Biochemist: The target is the acyl carrier protein from Tsukamurella: MEESIREIVARHGRLTRAISEVAGGDDLYSLGLTSHAAVNVMLAIEDRFAIEFPDSDMSKNTFGTMDSIVATVHRLAG

The starting nanobody, numbered sequentially along its chain, is: QVQLQESGGGLVQAGGSLRLSCAASGNTSIIEIIGWYRQAPGKEREFVAAISRLGNTGYADSVKGRFTISRDNAKNTVYLQMNSLKPEDTAVYYCASGDGEYWGQGTQVTVSS

The two are predicted to dock like this:
């Protein structure tokens, strides 16, 4: 699960660092994630895991770190 | 490679509706996400909406409830239905792949008061 999510963030997140250099607690917005890139990451995750993020999970906090994304996906796929 | 071509732009009165089309051709199997972006004169390009291959959608806050993105996989075409248009929606609208690698040439939308 986490490896697939990291691949998606690397592809669509447009981060300033290689995903291998991103720790689970690192602030993705400080690393270059924009709100619209987060939408693209979300959509790719929804396709990959056959889930749908509810509006309550569309907050900046959900996509703030790799750990929060993985926790949210695990809960929704669950 | 992939070509994206927008159509459907034009002049419309405030409160009116317009539907934009983005036709994709070429090796379209490599495109996971198609999005709409817009740029008004003197402003930065901004995100409008995006749709995934499986039909999941996302919208900018400024257009939620007014714009609807959809797709027809048989025609390799993505649509943007724009309702309740405002003068501030006036811009060149571009379709683009989600990774930013492929962009259309743009279609002008002008909303008069």
């Amino acid at each position: 699960m986490e490896e697939s999510i990291r691949e998606i963030v690397a592809r669509h997140g447009r981060l300033t660092r290689a995903i291998s250099e991103v720790a689970g607690g690192d602030d993705l917005y400080s690393l270059g994630l924009t709100s619209h890139a987060a939408v693209n990451v979300m959509l790719a995750i929804e396709d990959r895991f056959a889930i749908e993020f509810p509006d309550s999970d569309m907050s900046k906090n959900t996509f703030g770190t790799m750990d929060s994304i993985v926790a949210t996906v695990h809960r929704l796929a669950g | 490679q992939v070509q994206l071509q927008e159509s459907g732009g034009g002049l419309v009165q405030a409160g009116g509706s317009l539907r934009l089309s983005c036709a994709a051709s070429g090796n379209t199997s490599i495109i996971e996400i198609i999005g709409w972006y817009r740029q008004a004169p003197g402003k930065e390009r901004e995100f409008v909406a995006a749709i995934s291959r499986l039909g999941n959608t996302g919208y900018a806050d400024s257009v939620k409830g007014r714009f609807t993105i959809s797709r027809d996989n048989a025609k390799n075409t993505v649509y943007l239905q724009m309702n309740s248009l405002k003068p501030e929606d006036t811009a060149v609208y571009y379709c683009a792949s989600g990774d930013g690698e492929y962009w259309g040439q743009g279609t002008q939308v002008t909303v008069s008061s």

Structural biologist: All the structures and outcomes here are computed predictions, and real binding may differ.

Biochemist: What does the swap S52I in the nanobody's CDR2 do?

Structural biologist: Predicted affinity falls steeply. In the parent, S52 hydrogen-bonds to D47 on a target helix. Isoleucine is bulkier and has no hydroxyl to offer that carboxylate, which may be why the model cannot place this mutant reliably.

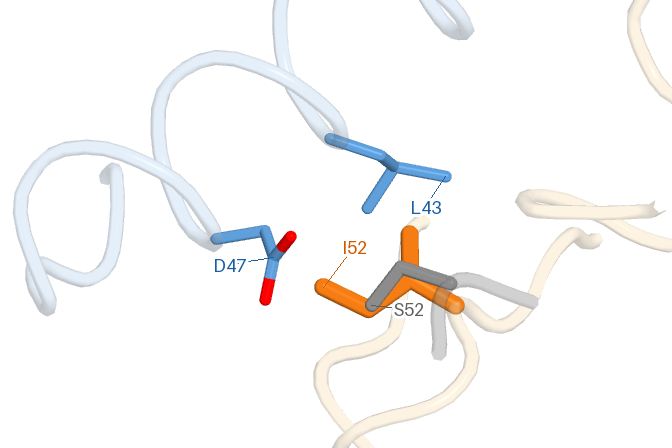
S52I near target L43 and D47, with the old side chain gray, the new one orange and target residues blue. The close-ups each come from a single predicted structure, whose polar contacts are dashed; some don't hold up in repeat predictions, and the text doesn't count them.

Biochemist: How about T57M, further along CDR2?

Structural biologist: It is predicted to be harmless, but no improvement, so the parent stays. Threonine only grazes target M42 and L43, and methionine grazes just L43. Neither seems to contribute much.

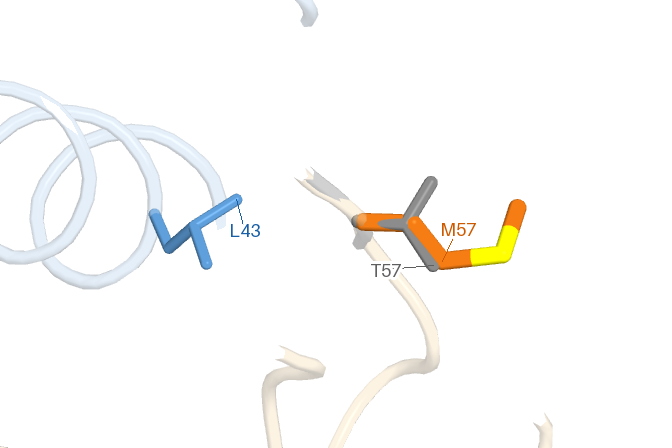
T57M beside target L43.

Biochemist: And its neighbor, N56R?

Structural biologist: Predicted affinity holds about level. N56 rests against target E46 and hydrogen-bonds to target D47. Arginine keeps the E46 contact and gives up the D47 bond, instead reaching the target's I51 backbone and forming a salt bridge with its E52. A positive charge suits this acidic patch, but the gains and losses apparently cancel. We keep asparagine.

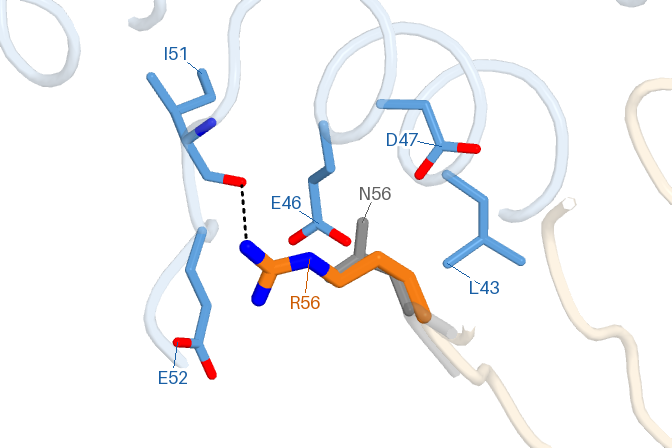
N56R with target L43, E46, D47, I51 and E52.

Biochemist: What if CDR2 takes A50Q, R53N and N56Y together?

Structural biologist: That mutant is far less likely to bind, by the model, and has no dependable placement. In the parent, A50 lies just within reach of target N40 and L43, while N56 and the R53 backbone bond to target D47. Larger side chains at 50 and 56 might crowd the helix, but I can't separate the swaps.

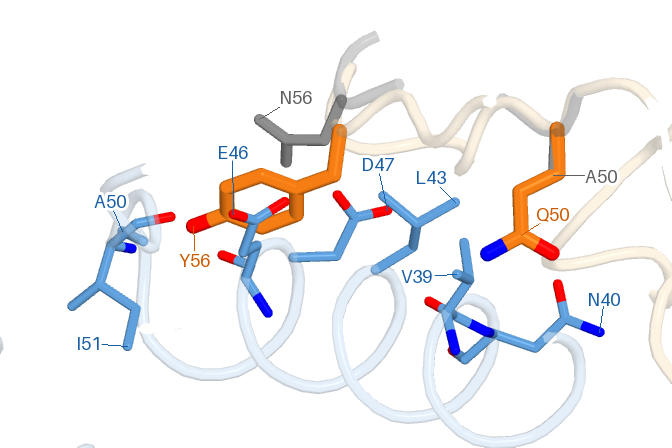
N56Y and A50Q laid onto the parent's pose, near target V39, N40, L43, E46 and D47.

Biochemist: Over in CDR3, what comes of G100F?

Structural biologist: Predicted affinity rises, and this mutant becomes the parent. Glycine hardly reaches R14 in a target loop, whereas phenylalanine lies against the target's R14, H36 and A37. An aromatic ring suits the flat faces of arginine and histidine, and probably covers surface that glycine leaves bare. The nanobody's Y37 also settles against target H36, and its G98 backbone gains a bond to target H12.

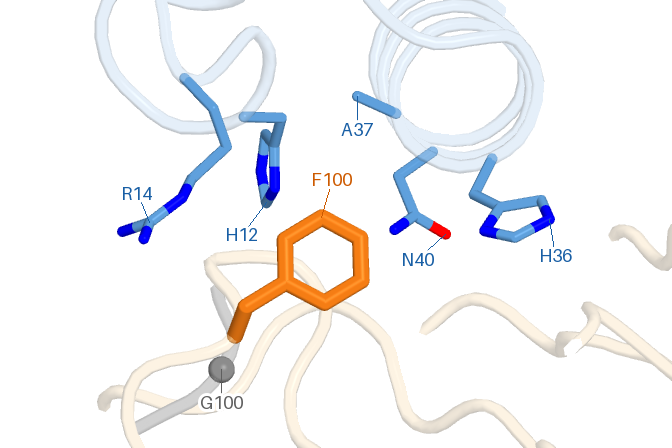
G100F among target H12, R14, H36, A37 and N40.

Biochemist: How does it fare with S52F, D99S and F100N?

Structural biologist: The combination is predicted to be very harmful, and the model finds no convincing complex. It removes the serine that bonds to target D47, the ring against target R14, H36 and A37, and an aspartate skimming target R11, H12 and R14. Either of the first two losses could matter, though neither is isolated here.

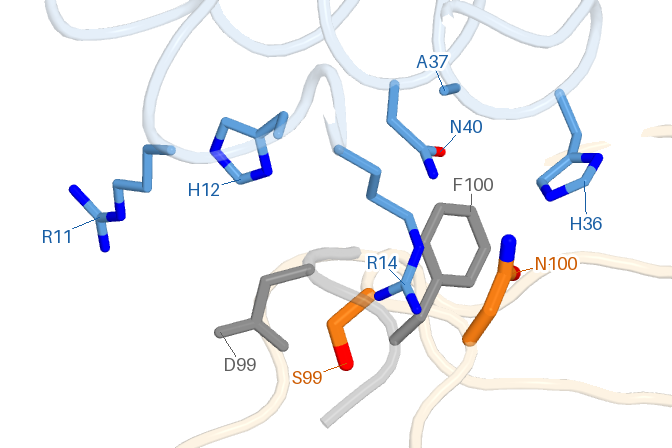
F100N and D99S near target R11, H12, R14, H36, A37 and N40.

Biochemist: What about E32K in CDR1, along with R53E and G98L?

Structural biologist: Predicted affinity drops sharply, leaving no trustworthy pose. The parent's E32 forms a salt bridge with target R11 and a hydrogen bond to target H12, so lysine would face a like charge. So might E53, since the R53 backbone bonds to target D47. Leucine adds bulk where the G98 backbone bonds to target H12 and N40. Any of these could be responsible.

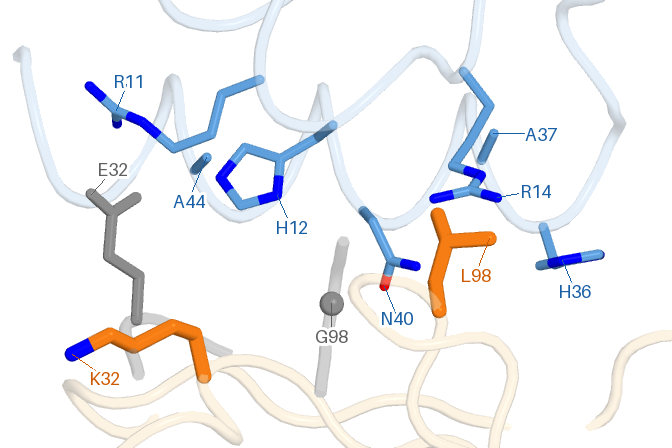
G98L and E32K with target R11, H12, R14, H36, A37, N40 and A44.

Biochemist: And I33Q, S52N and R53Y?

Structural biologist: By the model, this mutant is less likely to bind, and its placement is uncertain. I33 normally nestles against target N40, L43 and A44, a partly greasy surface that polar glutamine may suit less well. The other swaps alter residues that bond to target D47, so the blame can't be assigned.

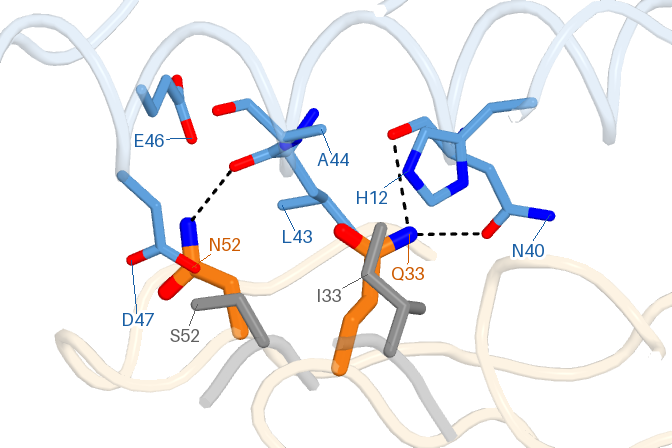
I33Q and S52N near target H12, N40, L43, A44, E46 and D47.

Biochemist: What happens with T57K in CDR2, plus G98N and E101L in CDR3?

Structural biologist: Predicted affinity rises substantially, and all three swaps go into the new parent. Their own contacts don't explain it. Like threonine, K57 only brushes the target, at M42 and L43. N98 loses glycine's backbone bonds to target H12 and N40, and position 101 makes no lasting contact before or after.

Elsewhere, framework K64 gains a salt bridge with target D55, and D99 now leans on and hydrogen-bonds to target H12. Meanwhile I33 leaves target A44, and the R53 backbone lets go of target D47. The nanobody may sit a little differently, but no single swap can take the credit.

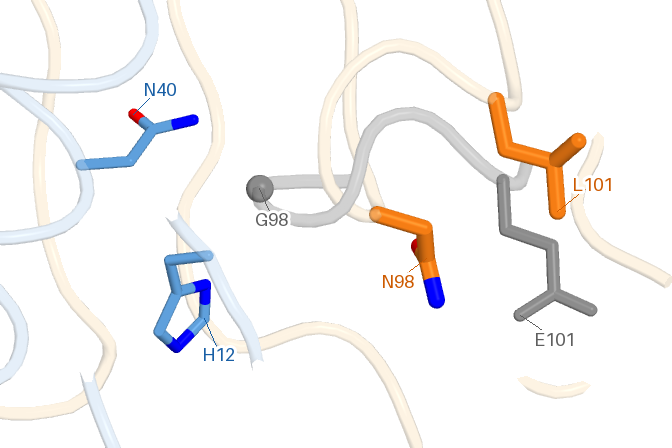
G98N and E101L with target H12 and N40.

Biochemist: From there, what do E32N, I33V and S52H do?

Structural biologist: They make binding much less likely, by the model, which settles on no clear arrangement. Asparagine lacks the charge that pairs E32 with target R11, valine has less reach toward target N40 and L43, and histidine puts a ring where serine meets target D47. Each is a plausible cost.

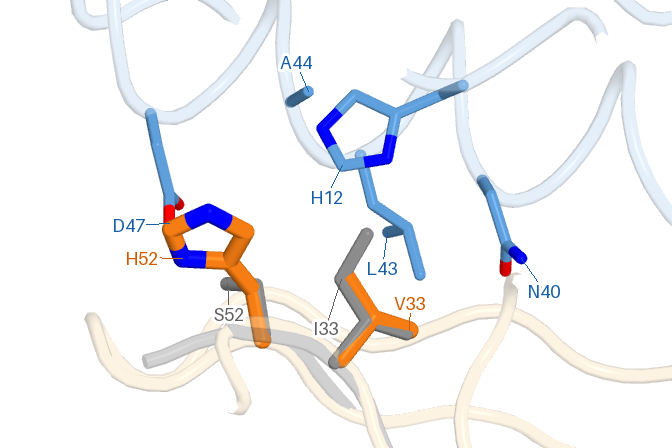
I33V and S52H laid onto the parent's pose, near target H12, N40, L43, A44 and D47.

Biochemist: And S52Q alone?

Structural biologist: It is predicted to be severely harmful, again without a reliable pose. Glutamine can donate hydrogen bonds, so polarity alone seems insufficient. The bond to target D47 probably needs a side chain as short as serine.

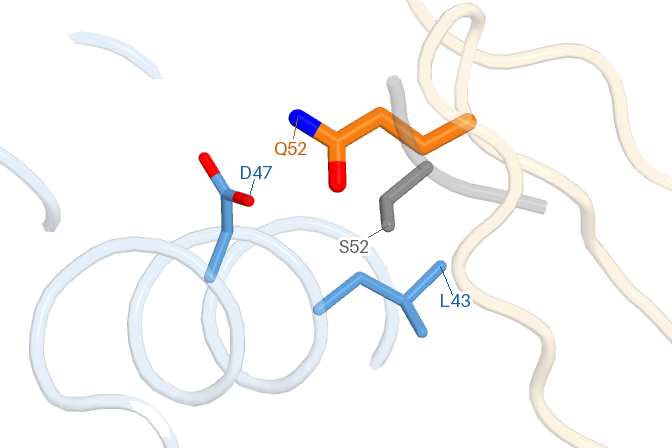
S52Q beside target L43 and D47.

Biochemist: What does I30S do in CDR1?

Structural biologist: Predicted affinity falls a long way, although neither residue has a persistent contact with the target. The changes are indirect: D99 loses its hold on target H12 as N98 and E32 gain contacts there, and the F47 backbone loses a bond to target H36. Isoleucine may support the shape of CDR1, but the contacts don't settle that.

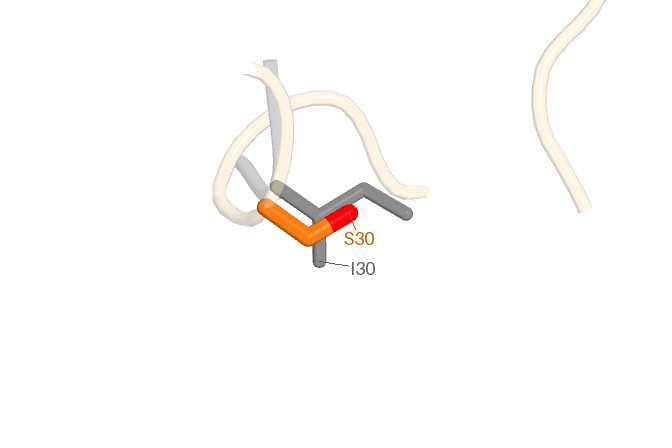
I30S, with no target residue close enough to be drawn.

Biochemist: How about A50L, R53L and L54N in CDR2?

Structural biologist: The model makes this mutant far less likely to bind. L50 presses against target H36 and V39, where alanine only skirts V39 and L43. N54 still bonds to target D47, and L53 drops arginine's faint contact with it. However, nanobody E32, I33 and F47 lose interactions with target H12, N40 and H36 respectively. Despite new bonds from Y37 and N98, the added contacts may come at the expense of the overall fit.

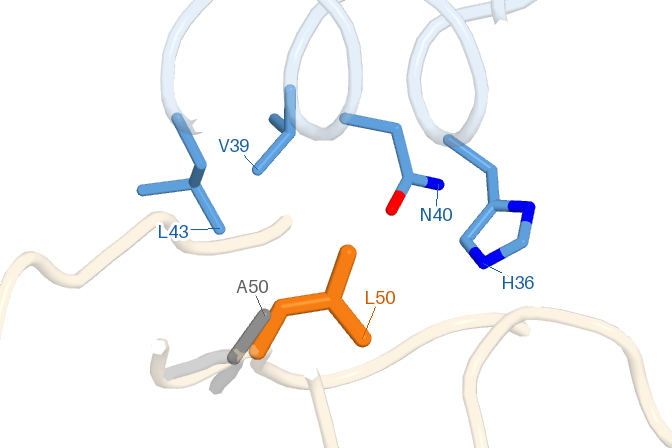
A50L with target H36, V39, N40 and L43.

Biochemist: What about S52N by itself?

Structural biologist: A large fall in predicted affinity follows. Asparagine rests on target L43 and bonds to its backbone, abandoning target D47. R53 gains a salt bridge with that aspartate, but the L54 backbone loses its bond there, and E32 comes close to the like charge while losing its bond to target H12. Even a modest enlargement at 52 seems to upset this network.

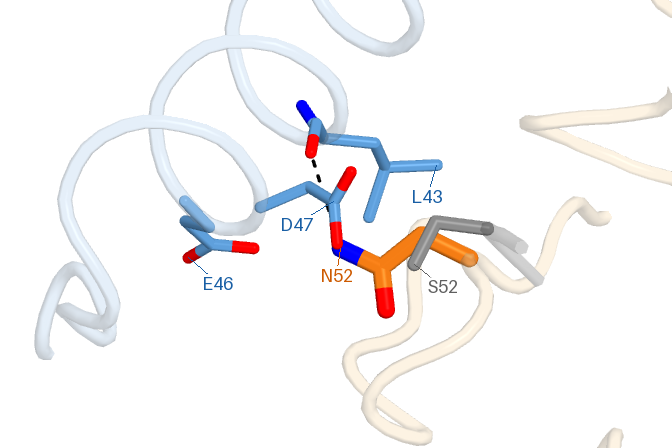
S52N near target L43, E46 and D47.

Biochemist: And I33P in CDR1?

Structural biologist: That swap is predicted to be strongly harmful. Isoleucine spans target N40 and L43, while proline reaches only L43. Proline also constrains the backbone and lacks an amide hydrogen, so altered loop shape may add to the lost packing.

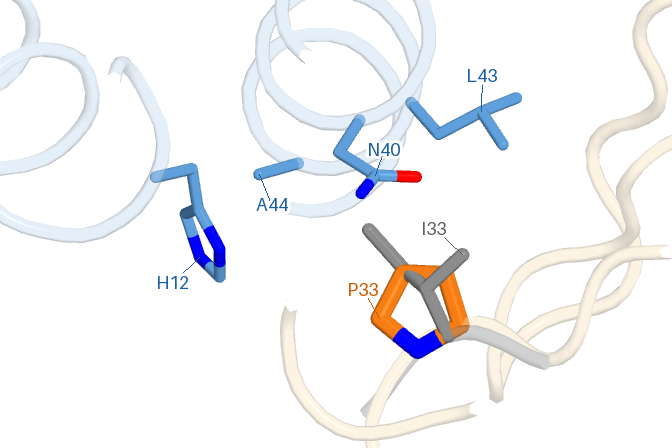
I33P with target H12, N40, L43 and A44.

Biochemist: What comes of I34M in CDR1 with R53G and G58K in CDR2?

Structural biologist: Predicted affinity is essentially unchanged, so the parent stays. Position 34 remains out of steady contact, and 53 still only grazes target D47. Where G58 just brushes target L43, lysine stretches along the target's V39, M42, L43 and M58, forms a salt bridge with its E46 and bonds to its F53 backbone. That looks well matched, but E32 loses its bond to target H12, and the other swaps could mask a benefit.

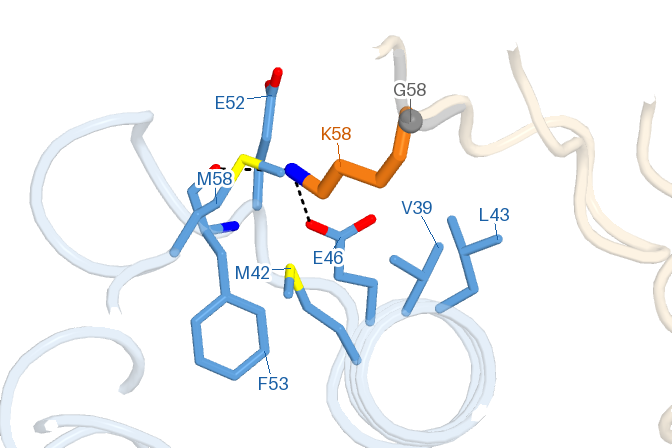
G58K among target V39, M42, L43, E46, E52, F53 and M58.

Biochemist: Which design comes out best overall?

Structural biologist: The one carrying T57K, G98N, G100F and E101L. Its predicted affinity is far above that of the start, with moderate confidence in the modelled interface: QVQLQESGGGLVQAGGSLRLSCAASGNTSIIEIIGWYRQAPGKEREFVAAISRLGNKGYADSVKGRFTISRDNAKNTVYLQMNSLKPEDTAVYYCASNDFLYWGQGTQVTVSS

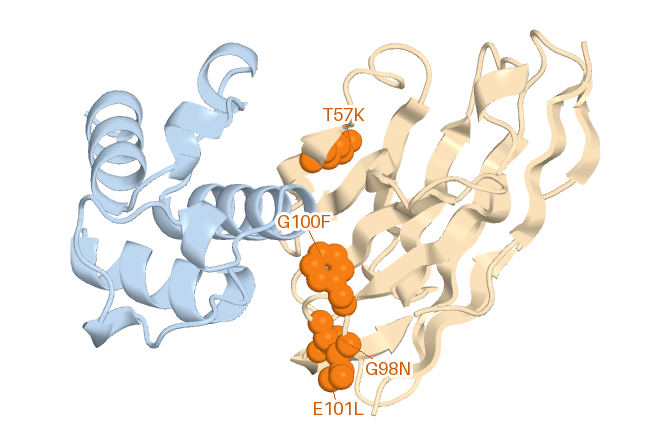
The final complex, with the target pale blue, the nanobody pale orange and side chains that differ from the start as orange spheres.

Biochemist: So what does this target want from a binder?

Structural biologist: The predictions favor a small hydroxyl at nanobody position 52, bonding to target D47 alongside N56 and the L54 backbone. They favor isoleucine at 33 against target N40 and L43, and an aromatic ring at 100 against target R14, H36 and A37. Framework Y37 and F47 complete the cover over target H36 and V39.

Around that core, the best design sets acidic E32 and D99 at the target's R11 and H12 patch, and basic K64 opposite target D55. K57, N98 and L101 are favored as a set, while position 56 also tolerates arginine.

The predictions argue against larger side chains at 52, proline at 33 and serine at 30, even though 30 lies off the interface. Reversing the charge at 32 or enlarging 50 also looks risky, on evidence from combined swaps only. Extra contacts alone are a poor guide, especially when they displace existing ones.